Engineer: The target is the bacterial zinc uptake regulation protein: MSDIKQILDHAEASCRKNGVKFTQKRRRVLTGLLTSQKAQSAYELVDYMREEFGETLPPTTMYRILNFLASENLAHKLHIANKYVACSHISCGHTHEIPQFLICDNCNNVKEIGIKKTFINTLKNNVEEADYFLKSPQIELHCLCKDCATIAA

The starting design is a 91-residue minibinder: SILDEFNLENYESYSDELARNAADFFKELKKEVGLPDDAEIEYSISEEEYDGETTVLVDVLLIYKGEEHLFFLDPSSIGAELVRKIKEILQ

Here is the predicted structure of the unmutated complex.
């Protein structure tokens, strides 16, 4: 488990390297994503920030901040779910392959997992055999987490 | 008109004057663009702090035909340009 402060320090360094400002509000919203450990819509994150940190942000401002975090690869927008998660690779600084997200449809817990290069290459080849080119950088899988799968019986 | 005169250049922080001027600007903007019944504009005034300096922004959300369009105004922005951009989307 990475220290949230360490992750935030890497995020600030990344933003400084790119010449963009990691403002205090941007830092706080990323902190909220990191602490929640769930996929959050903009409106859900507004409520989370108010409840957990006493911070009130209008949804308009939250959308701007989330779009910034996504553009800087500090967060990922889950397009099917229309929700956001913190990037699990903020601290590593390596070129990333296609991220794969496991989304629990019941509790919205999200896990980003590593995928073997051979699996990713096989997927790319299958897509190319269909005369398509894999353009999207992420895979979203709709699942049930272990806890929810036990309850959903 | 407020559509041509509204700007953020002289504001260092939130104020009641800014709030009133922003409300007037968006009221006139909605009239000028002819905002249809199935469109909605929301805005908020926000402050961003970096290295001890505060910048005032106005964040804008246009919801039209199920799509969300995001804009913002900063001290370099011209309010009339926002009006023009919104008119283009509503066409």
């Amino acid at each position: 488990m990475s220290d949230i402060k360490q992750i935030l320090d890497h995020a600030e360094a990344s933003c400084r390297k790119n010449g963009v400002k990691f403002t205090q509000k941007r830092r706080r919203v990323l902190t909220g994503l990191l602490t929640s450990q769930k996929a959050q819509s903009a409106y859900e994150l507004v409520d989370y920030m108010r409840e957990e940190f006493g911070e009130t942000l209008p949804p308009t401002t939250m959308y701007r901040i989330l779009n910034f975090l996504a553009s800087e690869n500090l967060a990922h927008k889950l397009h099917i779910a229309n929700k956001y998660v913190a990037c699990s690779h903020i601290s590593c600084g390596h070129t990333h392959e296609i991220p794969q997200f496991l989304i629990c449809d019941n509790c919205n817990n999200v896990k980003e997992i590593g995928i073997k290069k051979t699996f990713i290459n096989t997927l790319k080849n299958n897509v190319e055999e269909a005369d398509y080119f894999l353009k999207s950088p992420q895979i979203e899988l709709h699942c049930l987490c272990k806890d929810c799968a036990t309850i959903a019986a | 008109s407020i559509l041509d005169e509204f700007n953020l250049e002289n504001y260092e922080s939130y104020s009641d004057e800014l709030a009133r001027n922003a409300a007037d600007f968006f009221k006139e903007l909605k009239k000028e663009v002819g905002l249809p019944d199935d469109a909605e504009i929301e805005y908020s005034i926000s402050e961003e702090e970096y290295d001890g300096e505060t910048t005032v922004l106005v964040d804008v959300l246009l919801i039209y035909k199920g799509e969300e369009h995001l804009f913002f105004l900063d001290p370099s922005s011209i309010g009339a340009e926002l009006v023009r951009k919104i008119k283009e989307i509503l066409q």

How does it sit?

Analyst: Every structure and outcome here is computed, with no experimental backing. The binder lays three strands against the target. On the first, S44 hydrogen-bonds to target T60 and T61, S46 and E48 reach target R64, and Y50 rests on a target loop. On the second, L57 and D59 also meet R64. On the third, E68 and L70 lie against target Y63.

Engineer: Does the replacement Y50E make this a better or a worse binder?

Analyst: A worse one, by prediction. The binder's tyrosine lies against target loop residues K21, F22 and T23, and the glutamate variant has no reliable pose. A charge apparently cannot substitute for the ring's broad surface, even near a lysine.

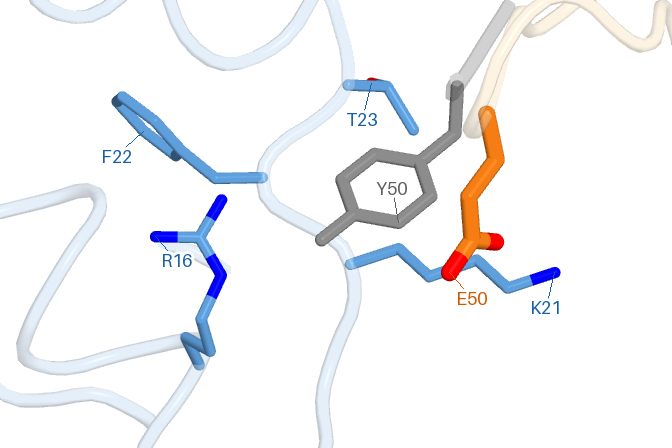
Y50E laid onto the earlier pose, with the old side chain gray, the new one orange, and target R16, K21, F22 and T23 blue. Throughout, dashed lines are the polar contacts of just the one model drawn; a bond that most other predictions lack is treated as absent in the text.

Engineer: L57D/E68V would impair recognition of the target. True?

Analyst: True, recognition is predicted to suffer. Binder L57 leans on target R64, while E68 touches and hydrogen-bonds to target Y63. The variant cannot be placed with confidence, and either replacement could be responsible.

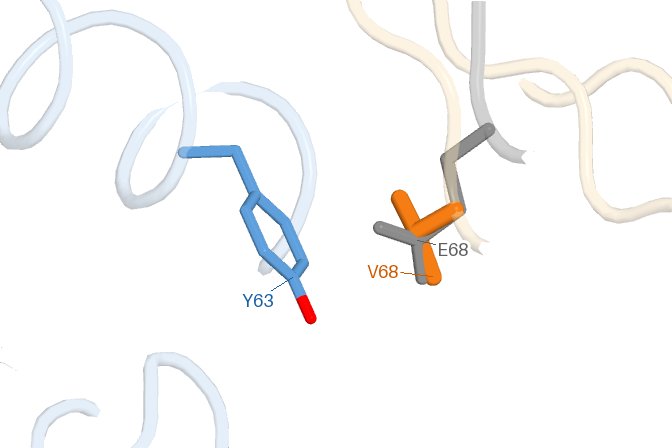
E68V beside target Y63.

Engineer: Tell me whether S44N/Y50E binds better or worse than the running best.

Analyst: Worse, as modelled. Binder S44 sits against target P58 and bonds to T60 and T61, where asparagine may fit poorly. But there is no dependable pose, and Y50E is already unfavorable alone, so this step says little about position 44.

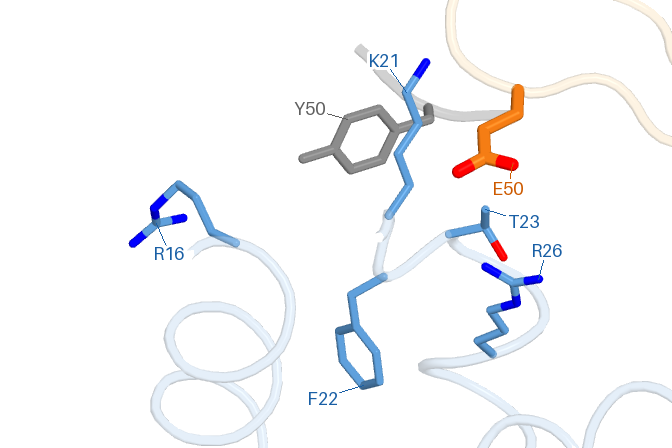
Y50E with target R16, K21, F22, T23 and R26.

Engineer: Is Y50W/F72T worth synthesizing for tighter binding?

Analyst: Probably not; predicted binding looks unchanged. Tryptophan covers the same target loop residues as tyrosine, suggesting that either aromatic ring serves, and threonine touches target R64 as phenylalanine does. Binder L70 gains contact with R64, while E48 stops resting on target K25 and D59 loses its hold on target T61.

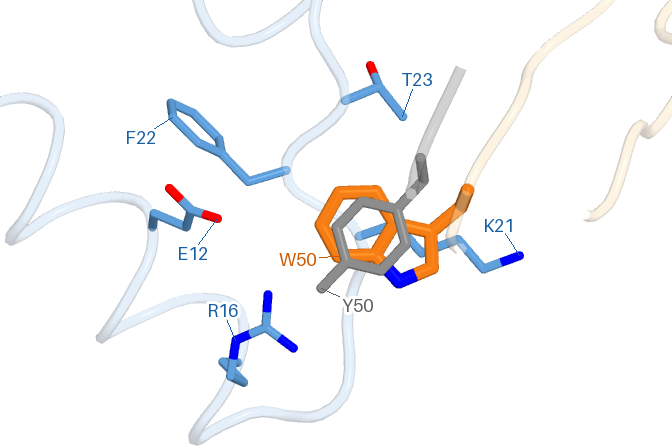
Y50W with target E12, R16, K21, F22 and T23.

Engineer: Does D59T give a better or a worse binder?

Analyst: A worse binder is predicted. Binder D59 nestles against target T60, T61 and R64, with a hydrogen bond to T61 and a salt bridge to R64. The variant's pose is uncertain, but threonine lacks the charge for that bridge, a plausible cause.

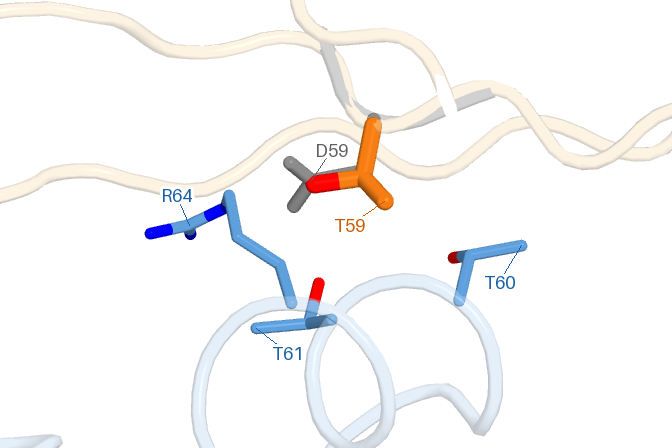
D59T laid onto the earlier pose, with target T60, T61 and R64.

Engineer: Y50A would impair recognition. True?

Analyst: True, according to the prediction. No trustworthy pose emerges. Alanine's methyl group presumably cannot cover target K21, F22 and T23, and with glutamate also unfavorable, the missing ring is the likely common factor.

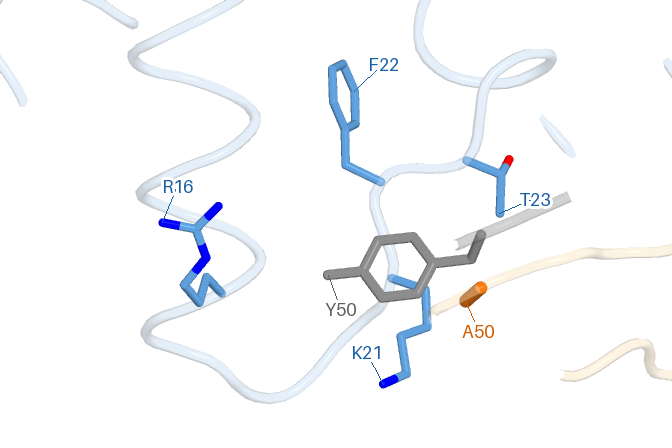
Y50A with target R16, K21, F22 and T23.

Engineer: Does L70N leave binding better or worse than the running best?

Analyst: Worse, by prediction. Binder L70 offers a nonpolar surface to the ring of target Y63. Polar asparagine probably suits that ring less well, though the variant has no firm pose to confirm it.

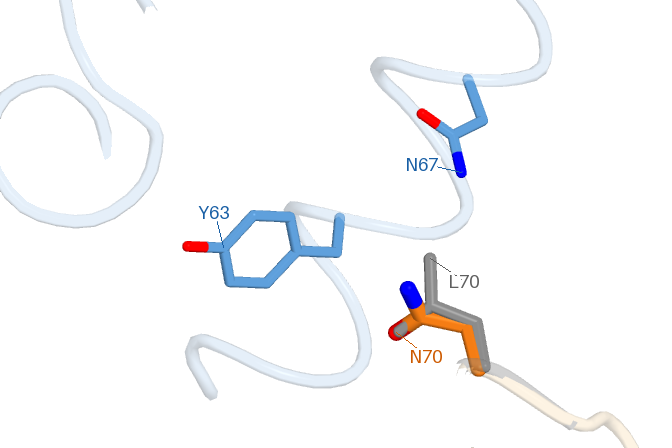
L70N laid onto the earlier pose, with target Y63 and N67.

Engineer: Is E47Q worth making if I want tighter binding?

Analyst: Probably not; computed binding is about the same. Both residues hydrogen-bond to target K25 through the binder's backbone, which may be why the side chain's charge matters little. The starting design remains the running best.

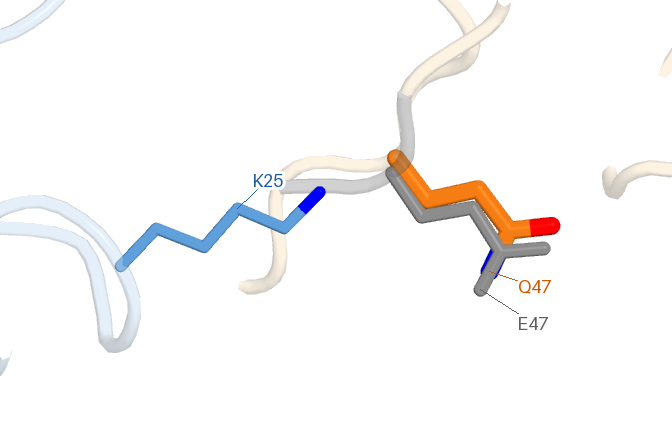
E47Q beside target K25.

Engineer: Assess L57Y: a better or a worse binder?

Analyst: A better one, as predicted, and L57Y is carried forward. Leucine and tyrosine both lie against target R64, so the contacts alone don't explain the gain. An aromatic face may offer arginine's flat, charged group a more favorable surface.

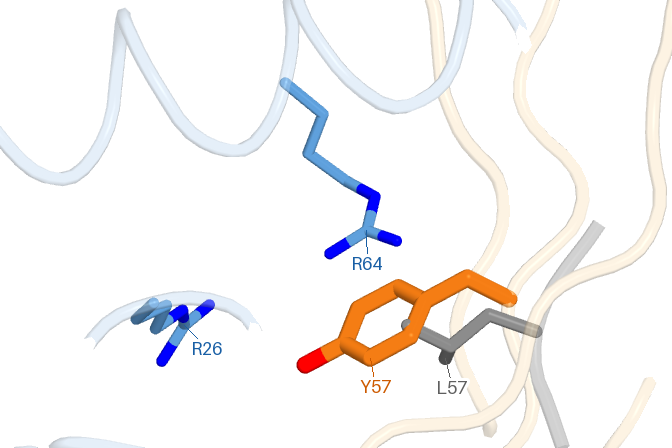
L57Y with target R26 and R64.

Engineer: On that new running best, D59A would impair recognition. True?

Analyst: True, and the predicted loss is large, with no reliable pose. Alanine can supply neither aspartate's hydrogen bond to target T61 nor its salt bridge to R64. Together with D59T, this suggests the carboxylate matters.

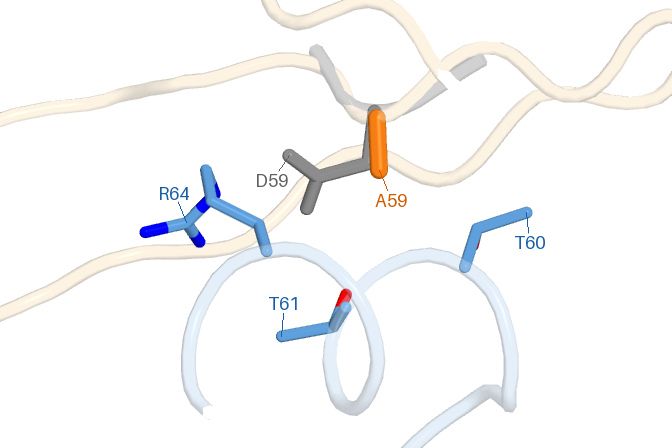
D59A laid onto the earlier pose, with target T60, T61 and R64.

Engineer: Tell me whether S44A/L70K binds better or worse than the running best.

Analyst: Far worse, as modelled, and its placement is unresolved. Alanine removes the hydroxyl available to target T60 and T61, while lysine brings a charge where leucine meets target Y63. Both could hurt, and this step cannot separate them.

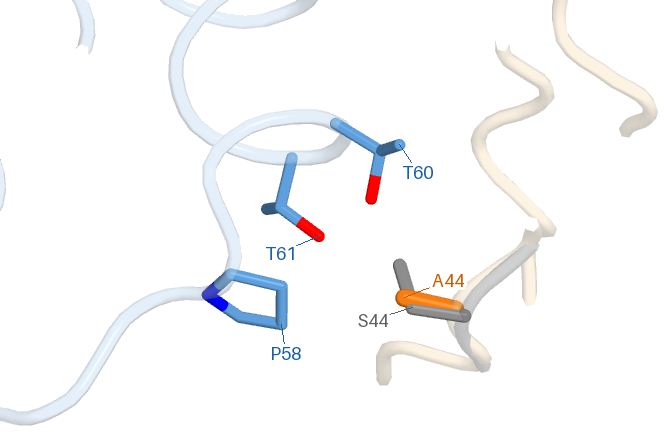
S44A laid onto the earlier pose, with target P58, T60 and T61.

Engineer: Is D59L/L61R worth synthesizing for tighter binding?

Analyst: No, it is expected to bind far worse. Leucine removes the binder carboxylate that pairs with target R64. Binder L61 only grazes target Y43 and T60, but arginine there might add repulsion near R64. The pose is uncertain, as is each replacement's share of the loss.

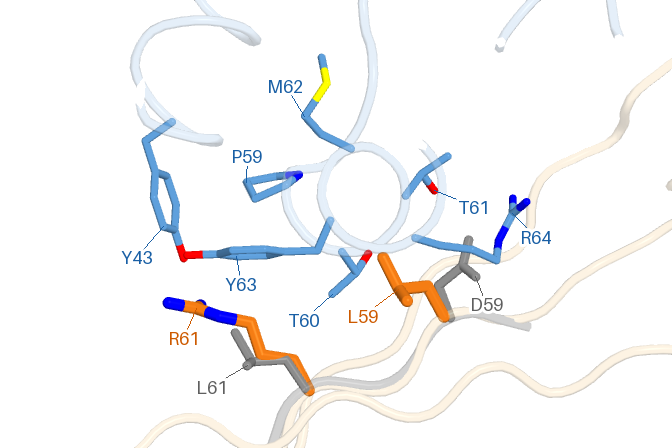
D59L/L61R laid onto the earlier pose, with target residues including Y43, T60, T61, Y63 and R64.

Engineer: Does E48L/Y50A make a better or a worse binder?

Analyst: A far worse one, by prediction, with no dependable pose. Binder E48 hydrogen-bonds to target T23 and forms a salt bridge with R64, neither of which a leucine side chain can do. Y50 covers the target loop and, in the running best, also bonds to target R16. Since Y50A is unfavorable alone, the cost of E48L remains unclear.

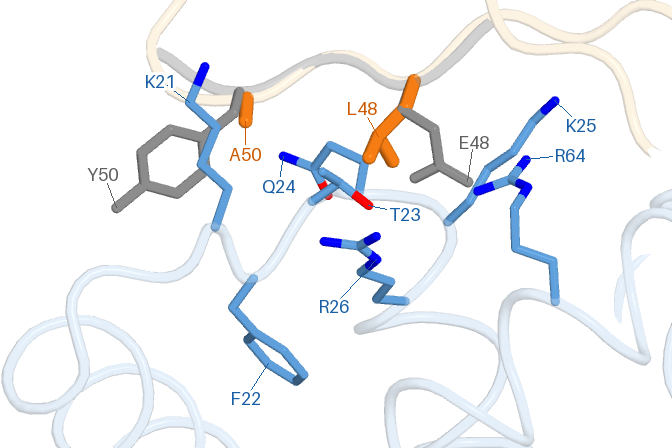
E48L/Y50A laid onto the earlier pose, with target K21 through R26 and R64.

Engineer: S46D would impair recognition. True?

Analyst: Not true; recognition is predicted to improve, so S46D joins L57Y. Serine hydrogen-bonds to target R64, whereas aspartate forms salt bridges with both K25 and R64 and touches T61. A negative charge seems well suited between those two positive groups. Elsewhere, binder E48 gains a salt bridge to target R26 but loses its packing against R64, and binder F72 reaches target N67.

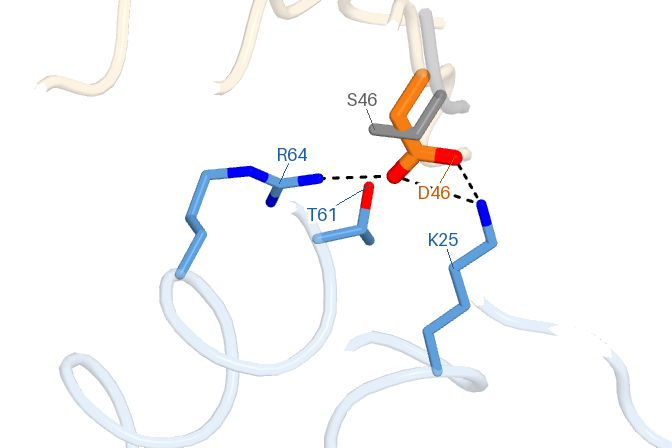
S46D with target K25, T61 and R64.

Engineer: Does E68P/L70P leave binding better or worse than the running best?

Analyst: Better, as computed, and both are kept. The hydrogen bond from E68 to target Y63 goes, but both prolines rest against Y63, and P68 also meets target Y43. Binder L61 settles against target T60 and Y63, while S44 loses contact with target P58. Proline often disrupts strands, yet here its compact nonpolar ring may suit the tyrosines. Neither replacement can be credited alone.

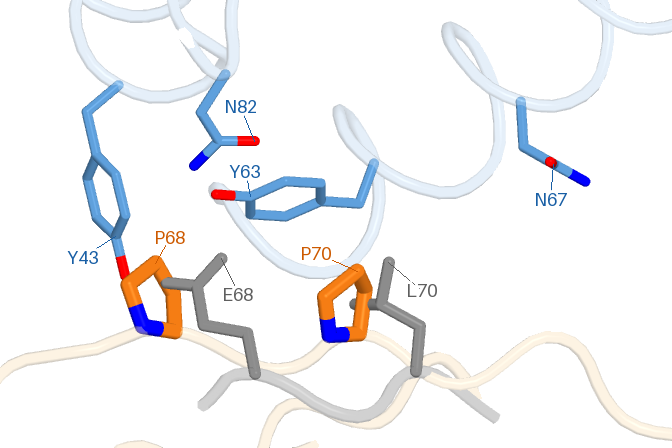
E68P/L70P with target Y43, Y63, N67 and N82.

Engineer: Which design is best overall?

Analyst: The one carrying S46D/L57Y/E68P/L70P, predicted to bind far better than the start, with a confidently modelled interface: SILDEFNLENYESYSDELARNAADFFKELKKEVGLPDDAEIEYSIDEEEYDGETTVYVDVLLIYKGEPHPFFLDPSSIGAELVRKIKEILQ

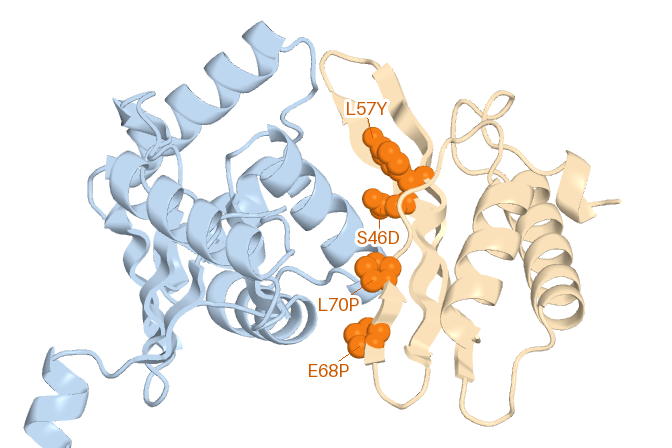
The whole final complex, with the target pale blue, the binder pale orange, and side chains that differ from the start as orange spheres.

Engineer: What does this target want from a binder?

Analyst: The predictions favor acidic side chains at binder positions 46, 48 and 59, surrounding target R64 and reaching K25 and R26. They favor tyrosine at 57, which lies against R64 and, in the final design, hydrogen-bonds to R26. An aromatic ring at 50 covers the target's K21 to T23 loop, while nearby binder D51 and E53 pair with target R16 and K21, respectively.

Around target Y63, they favor nonpolar surface, supplied by binder L61, F72 and the P68/P70 pair. Binder S44 keeps its hydrogen bonds to target T60 and T61, though no step isolates its value.

They disfavor removing the carboxylate at 59, trading the ring at 50 for alanine or glutamate, and putting asparagine, or possibly lysine, at 70.